The target is a cAMP-dependent protein kinase from Dikarya, possibly a single domain of it: MRTSISRWSGKREGSSESVEKGPTIAQRVVKRPTGSYRLSDFIVQRTLGTGSFGRVHLVRSKHNLRFYAIKVLNKEKVVRLKQVEHTNNEQHILAAVQHPFIINLWGCFQDATNLYMVMDFVPGGELFTLLRRSNRFPDPVAKFYAAEVALALNHLHGFNIIYRDLKPENILLNHDGHIKVADFGFAKPCAATTWTLCGTPDYLAPEIVNQQRYNKSVDWYALGVLIFEMLSGLPPYHHPDPNPVLLYERILNGPGFIKWPAFNNLATDLILKLMESDPSKRYGNMRHGAGDVFAHPWFREVDWDKLQAREITAPYLPRISGDGDASAFDQYPEDNVAAQYGQPGPDTFGSAFPNFEYAGGMA

The starting design is an 85-residue minibinder: MSLDEEIDKRLERYVKGHPQYAKDLRRMRKIAFSDEPFDEAEDREFKKLLIKFIKDKNLAGKKEPYDLMRLMLRRAKEAREAALQ

Folding the sequences together gives this model.
Amino acid sequence: MRTSISRWSGKREGSSESVEKGPTIAQRVVKRPTGSYRLSDFIVQRTLGTGSFGRVHLVRSKHNLRFYAIKVLNKEKVVRLKQVEHTNNEQHILAAVQHPFIINLWGCFQDATNLYMVMDFVPGGELFTLLRRSNRFPDPVAKFYAAEVALALNHLHGFNIIYRDLKPENILLNHDGHIKVADFGFAKPCAATTWTLCGTPDYLAPEIVNQQRYNKSVDWYALGVLIFEMLSGLPPYHHPDPNPVLLYERILNGPGFIKWPAFNNLATDLILKLMESDPSKRYGNMRHGAGDVFAHPWFREVDWDKLQAREITAPYLPRISGDGDASAFDQYPEDNVAAQYGQPGPDTFGSAFPNFEYAGGMA
Amino acid sequence: MSLDEEIDKRLERYVKGHPQYAKDLRRMRKIAFSDEPFDEAEDREFKKLLIKFIKDKNLAGKKEPYDLMRLMLRRAKEAREAALQ
Repeated sequence: MRTSISRWSGKREGSSESVEKGPTIAQRVVKRPTGSYRLSDFIVQRTLGTGSFGRVHLVRSKHNLRFYAIKVLNKEKVVRLKQVEHTNNEQHILAAVQHPFIINLWGCFQDATNLYMVMDFVPGGELFTLLRRSNRFPDPVAKFYAAEVALALNHLHGFNIIYRDLKPENILLNHDGHIKVADFGFAKPCAATTWTLCGTPDYLAPEIVNQQRYNKSVDWYALGVLIFEMLSGLPPYHHPDPNPVLLYERILNGPGFIKWPAFNNLATDLILKLMESDPSKRYGNMRHGAGDVFAHPWFREVDWDKLQAREITAPYLPRISGDGDASAFDQYPEDNVAAQYGQPGPDTFGSAFPNFEYAGGMA
Repeated sequence: MSLDEEIDKRLERYVKGHPQYAKDLRRMRKIAFSDEPFDEAEDREFKKLLIKFIKDKNLAGKKEPYDLMRLMLRRAKEAREAALQ
């Protein structure tokens, strides 16, 4: 099963062009030579993130001169880690969904060695970085990000998709300060239940830890953990001397043993309802579905239609000096890895990815 | 002392004093040291045994078995990473 694209740490970036705020994007439209994507259509630039299967790079399209991110996945590593299904799921899911707070997939292609996914470059970097730099968020700031995540989760759940890897590292900040949920390596189409143990330990619902069948409500549990981490600076079961076995034990014991910081009482109430150990009693997974979450008093002042339309000003605007400014992302050794992309050779693993190609727009 | 030697030393010491856990702990060790680090069925079995120990009230709060399980988890992770090299 599974691997993990969460190892991409690479959730420190997504793919989005650095879109100027407002209506004007000076864009030189260049007709694509074949109507499909290939590596030579892009100028590959610095690494935005790394993982077990490869890298995410900033790229510039030769067609429209705009910036994108390209996720490069080594086929041999994907096969050896038994991640073919997860990789194909990521491509299929991202090709099928469109939402303001979910990273857009523009195109997919492959060569003898690698798979390539062209996505939005999301220039503000990870929410994780902002959170760690800020230590914690004020209540209104955490509320803004939680509300946008809730809209993204609800959208995915409407397509019967479980996200399964919600955490600050996988939430990117666009130029206007609104989020993009990124990295769908653990996302799965699931109309009912599934059983795979995956995700990030601090964010795992108890039924996942118990290896029970679980449903989309694990994403609502993870939202509760996210709200706690945003308000306090650390996830609820964090320990300075980490032992993952003890972490699993705390998750199984439930939120009743949490030593609560002085949060807004309504935030605490919502977190407890999202982190409810019994999935049948968990907010987001009851009779009214996500409606119970949206109607919770902590979100009282949120105008959900305006938020989805990005008509509510974000509490933080990333400092972006130009379209390709990737300064919000950590530096990585480049080691001439990009020069090895596109080299000719036998396509030993191509049969595992027979329908990977995708063209969803003009990148 | 290597990670493998540390695990085996701790395992032998612990099962000598707690023979009721020997079968399950030895099975976990066998999976963690497996030459097939990507076997999904073995990974599920390892984690099932881990949760069984976490739920055992006689082990609650006992550092020694929890540290042993921590080391076996680390060994399995290192095997997957080495196989990618």

All structures and binding outcomes here are computed by a structure prediction model, and none is measured in an assay.

The site has three main parts. Binder helix 3 lies along target residues V209, N210 and Q211, with L197 nearby. Binder helices 3 and 4 share the target stretch from D241 to L252, which offers nonpolar surface at P244, V245, L246, Y248 and L252. Finally, the binder's F38, A83 and L84 meet the target at R80 and L81. Each step makes one change to the baseline, meaning the best design so far.

The first step, R70L in binder helix 4, is predicted to impair binding severely. The arginine forms a salt bridge with target D241, hydrogen bonds to the backbone of P242 and rests against N243. With leucine, the model cannot place the binder reliably. Losing the polar contacts may matter, as may the fit of a branched nonpolar side chain, but this step cannot separate the two.

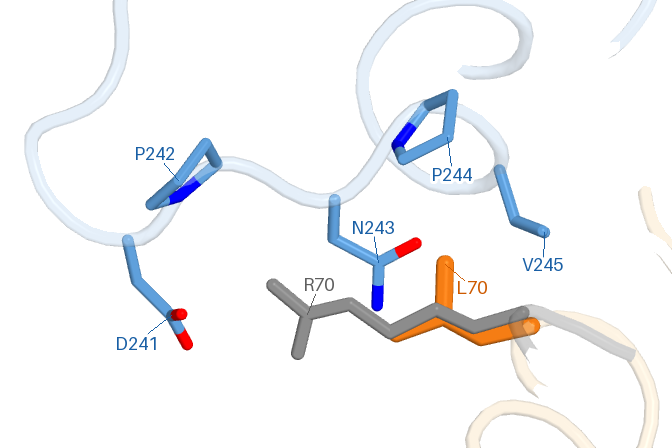
R70L near target D241, P242 and N243, with the old side chain in gray, the new one in orange and target residues in blue. In every panel, a dashed line is a polar contact in that particular model; the description keeps to bonds found in a majority of the models.

With I51R in binder helix 3, computed binding goes down sharply. The isoleucine sits against target V209 and L252, while the arginine variant has no dependable bound arrangement. A long, charged side chain probably suits this nonpolar patch poorly, since burying a charge is costly.

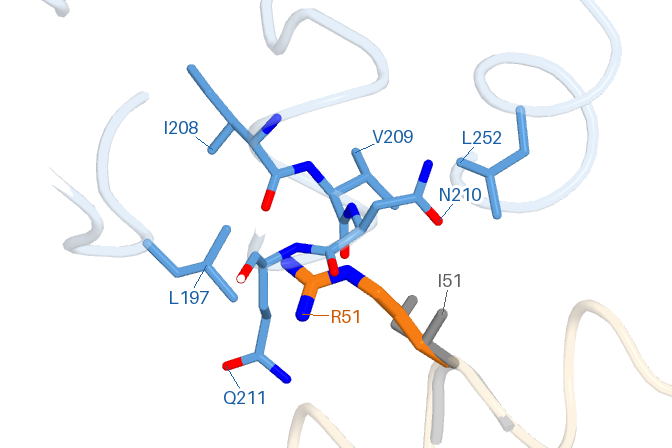
I51R laid onto the baseline's pose, with target V209, N210, Q211 and L252.

R44F, also in helix 3, is predicted to improve binding. The backbone hydrogen bond with target Q211 survives, and the phenylalanine now lies against that residue too. A flat ring can cover part of a glutamine side chain, which may account for the gain. R44F joins the baseline.

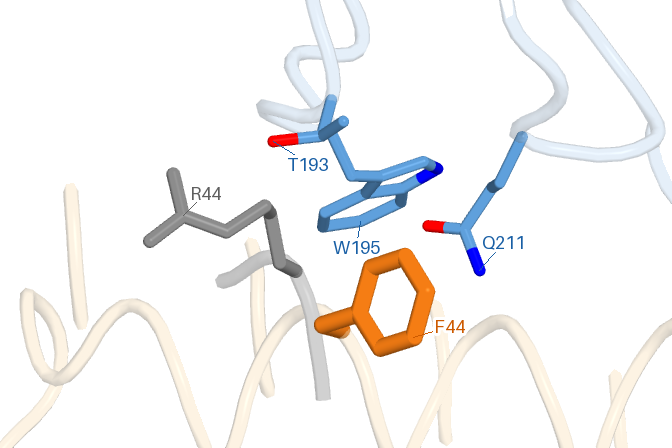
R44F beside target T193, W195 and Q211.

I51Y underperforms badly in silico. The isoleucine's contacts with target V209 and L252 give way to a complex the model cannot settle on. Tyrosine is uncharged, so charge alone is unlikely to explain this position's sensitivity. Size and shape probably count as well.

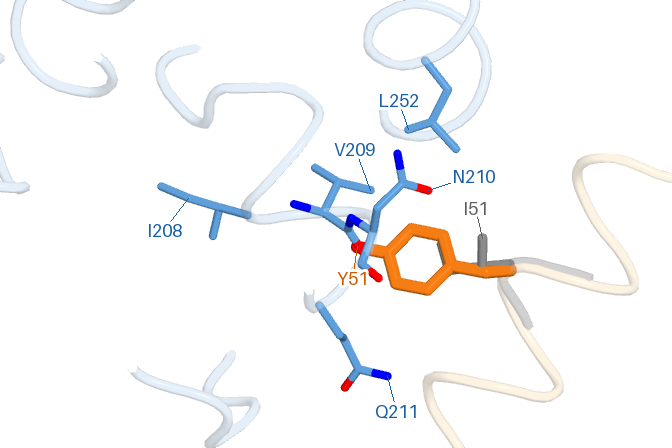
I51Y superimposed on the baseline's pose, near target I208, V209 and L252.

D43E in helix 3 is predicted to diminish binding. The change keeps the negative charge and lengthens the side chain by one methylene group. Neither residue touches the target consistently, so the contacts do not explain the result.

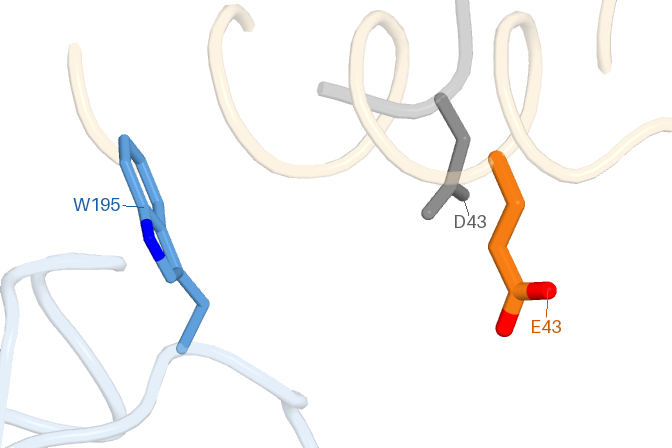
D43E shown with target W195.

I51R, now tried with F44 in the binder, again lowers computed binding steeply. As before, no reliable pose emerges once the isoleucine is taken from target V209 and L252. The added ring elsewhere on the helix evidently does not compensate.

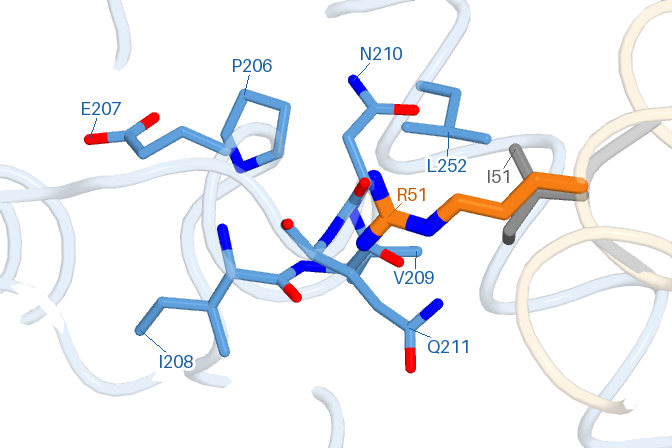
I51R overlaid on the baseline's pose, with target P206 through Q211 and L252.

K47F in helix 3 is predicted to boost binding. In the current baseline the lysine touches only target Q211, whereas phenylalanine reaches L197, Q211 and Y248. Elsewhere, binder K48 gains a backbone hydrogen bond with target Q211, and binder L84 gains contact with target S52. The ring plausibly helps by spanning nonpolar surfaces from separate target segments. The baseline now carries R44F and K47F.

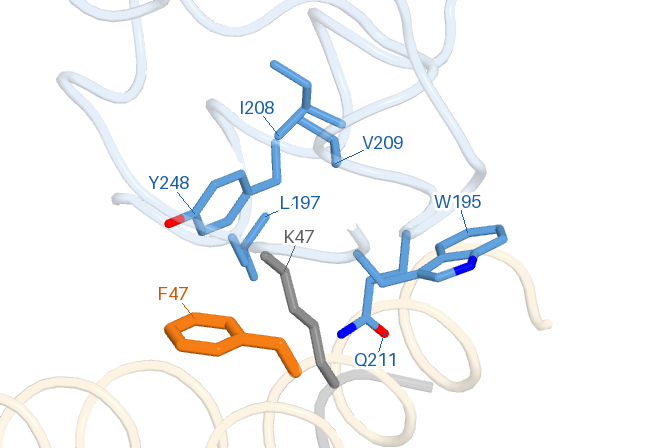
K47F among target L197, V209, Q211 and Y248.

Computed binding goes down with L84S, near the end of binder helix 4. Leucine contacts target S52 and L81, and serine keeps only L81. Binder A83 picks up a backbone hydrogen bond with target R80, but this apparently does not make up for the smaller nonpolar surface.

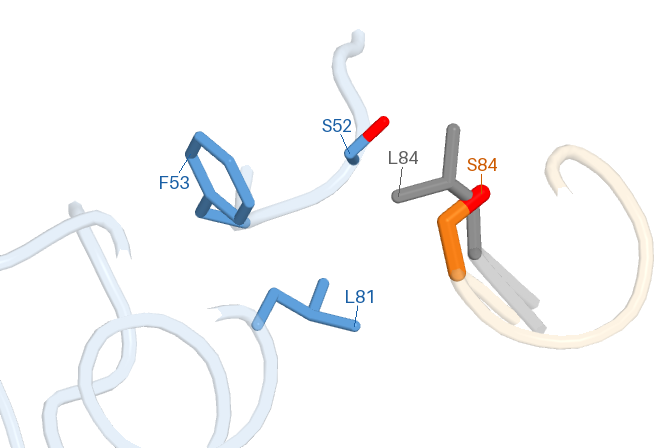
L84S next to target S52, F53 and L81.

The neighboring change, A83R, underperforms the baseline in silico. Alanine only grazes target R80 and L81, and arginine only grazes R80. Binder R70 also loses its contact with target P244. Placing a positive charge near the target's arginine may be unfavorable, though such faint contacts leave the cause uncertain.

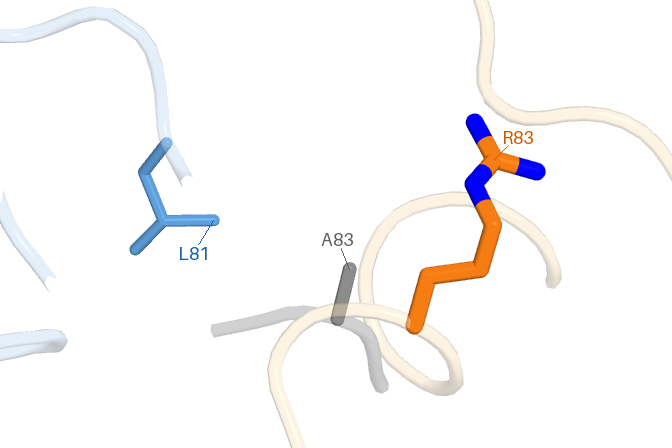
A83R shown with target L81.

L84N is predicted to impair binding. Like serine, asparagine keeps target L81 and loses S52, and this time binder F38 also comes away from target L81. Asparagine is close to leucine in size, so the two changes together suggest that nonpolar character matters at binder position 84.

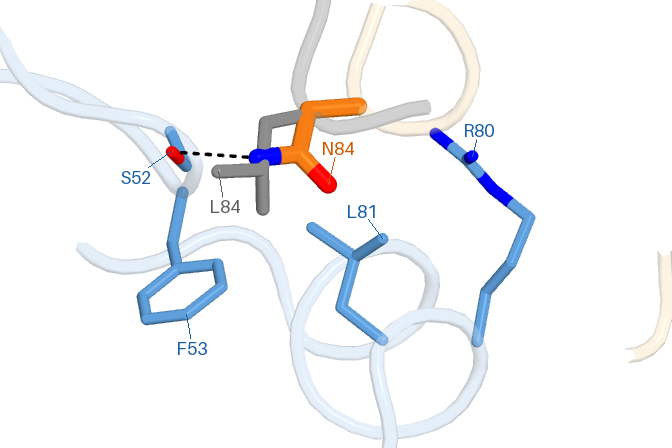
L84N with target S52, F53, R80 and L81.

On the baseline with both new phenylalanines, I51R is predicted to diminish binding greatly. This time there is a pose to inspect, although it has shifted. The arginine leaves target V209 and L252, lies against N210 and Q211, and hydrogen bonds to Q211. Binder R70 also gains a salt bridge with target D241. The new polar contacts seem a poor exchange for the isoleucine's nonpolar fit.

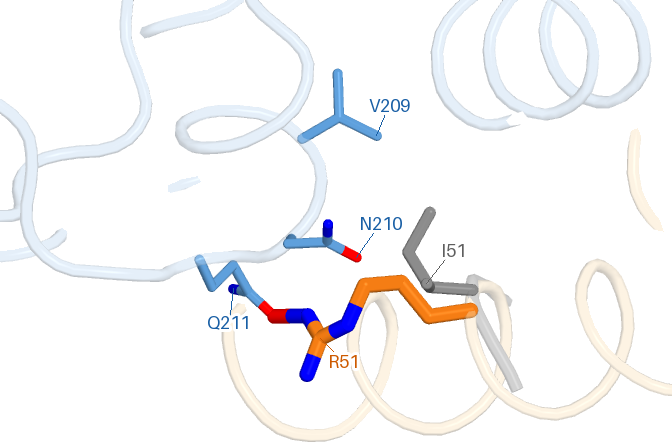
I51R near target V209, N210 and Q211, with the old binder laid onto the new pose.

K55Q in helix 3 sends computed binding far down. Both lysine and glutamine hydrogen bond to target N210, yet the binder shifts on the target. Lysine's charge or longer reach may help hold the original arrangement. Keeping a hydrogen bond partner does not guarantee keeping the geometry.

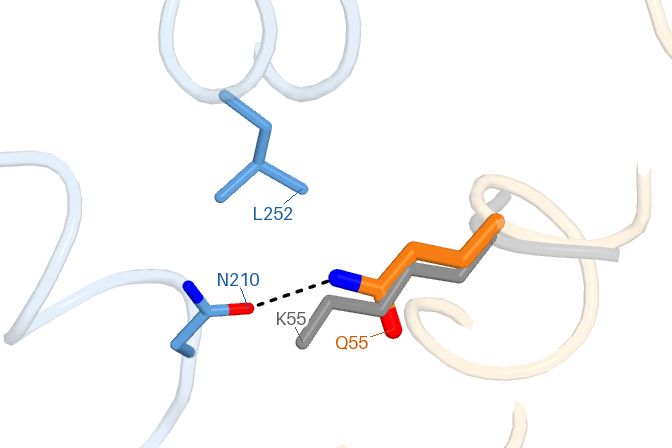
K55Q beside target N210 and L252.

F47V underperforms in silico. Valine still touches target L197 and Q211 but no longer reaches Y248. The earlier lysine also lacks that contact, which supports the inference that phenylalanine is favored for reaching the tyrosine, beyond simply being nonpolar.

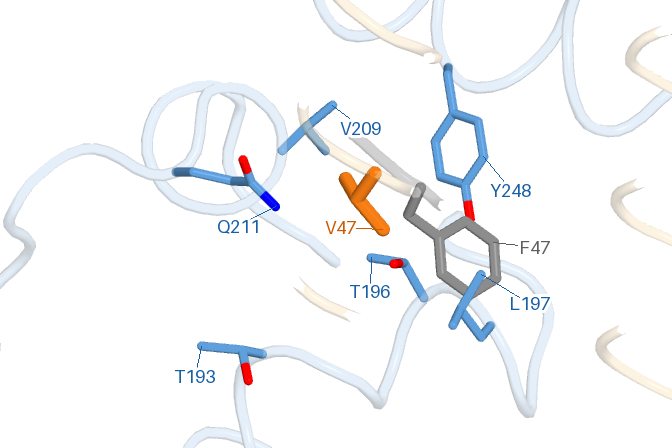
F47V among target L197, V209, Q211 and Y248.

R70A is predicted to improve binding. In this baseline the arginine rests against target N243 and P244, without the salt bridge to D241 seen at the start. Alanine keeps the P244 contact, and binder D67 gains a hydrogen bond to target N243. A small side chain may let helix 4 settle against this target loop in a way that bulkier leucine does not. R70L was made on a different baseline, however, so the comparison is imperfect. R70A is carried forward.

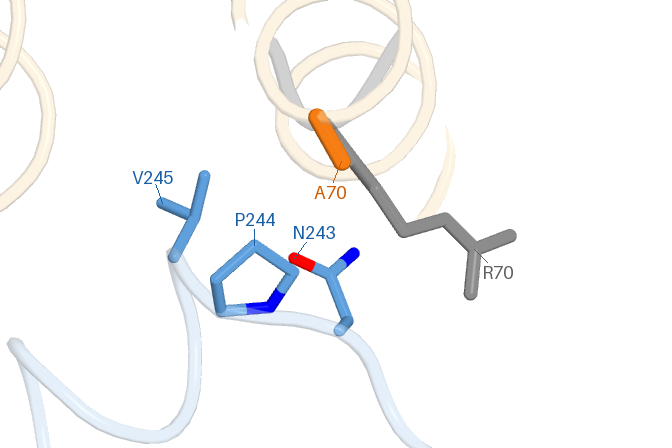
R70A near target N243, P244 and V245, with the old binder superimposed on the new pose.

With D67L in helix 4, computed binding falls a long way. Aspartate hydrogen bonds to target N243, while leucine, whose side chain cannot do so, hardly meets it. Binder A70 also loses contact with target P244, suggesting that the hydrogen bond helps seat this part of the helix.

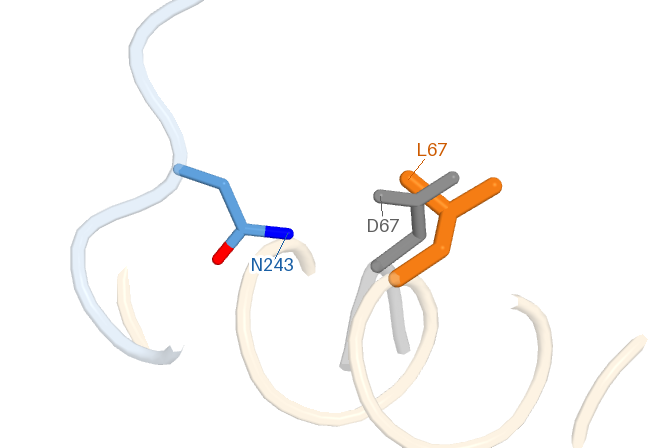
D67L shown with target N243.

K48L in helix 3 is predicted to impair binding strongly. Leucine lies against target Q211, but the backbone hydrogen bond with that residue disappears. Nonpolar contact seems an inadequate substitute, though the contacts do not fully explain so large a drop.

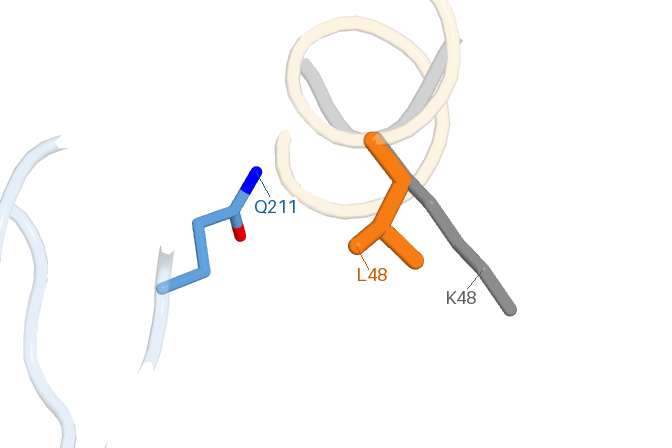
K48L beside target Q211.

The best design of the series carries R44F, K47F and R70A, and far outperforms the start in silico: MSLDEEIDKRLERYVKGHPQYAKDLRRMRKIAFSDEPFDEAEDFEFFKLLIKFIKDKNLAGKKEPYDLMALMLRRAKEAREAALQ

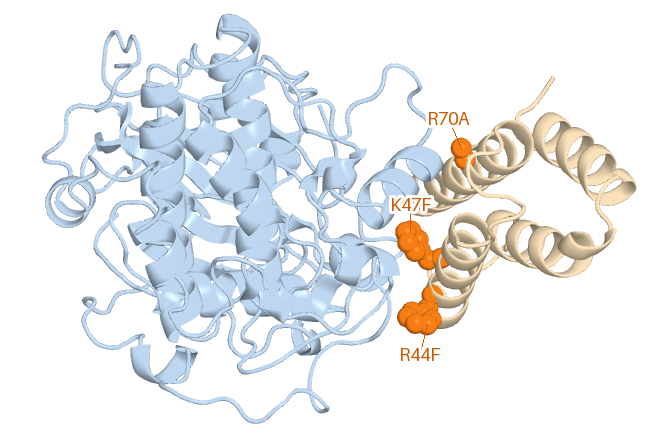
The whole final complex, with the target in pale blue, the binder in pale orange and the side chains that differ from the start as orange spheres.

Against this target, the predictions favor a nonpolar core with well-matched side chains. On binder helix 3, they favor isoleucine at 51 against target V209 and L252, an aromatic ring at 44 against target Q211, and another at 47 that reaches target Y248. Binder L50, I54, Y66, M69 and L73 cover the target surface from P244 to E249, although no step tests them. At the edge, leucine is preferred at binder position 84, where it joins binder F38 on target L81.

Around that core, the predictions favor keeping specific hydrogen bonds: binder K48 with target Q211, binder K55 with target N210, and binder D67 with target N243. They also favor alanine at binder position 83 and, with both new phenylalanines present, at 70. In the binder, they argue most strongly against arginine or tyrosine at 51, glutamine at 55, and leucine at 48, 67 or 70. Smaller predicted losses come from a short side chain at 47, a polar one at 84, arginine at 83 and glutamate at 43.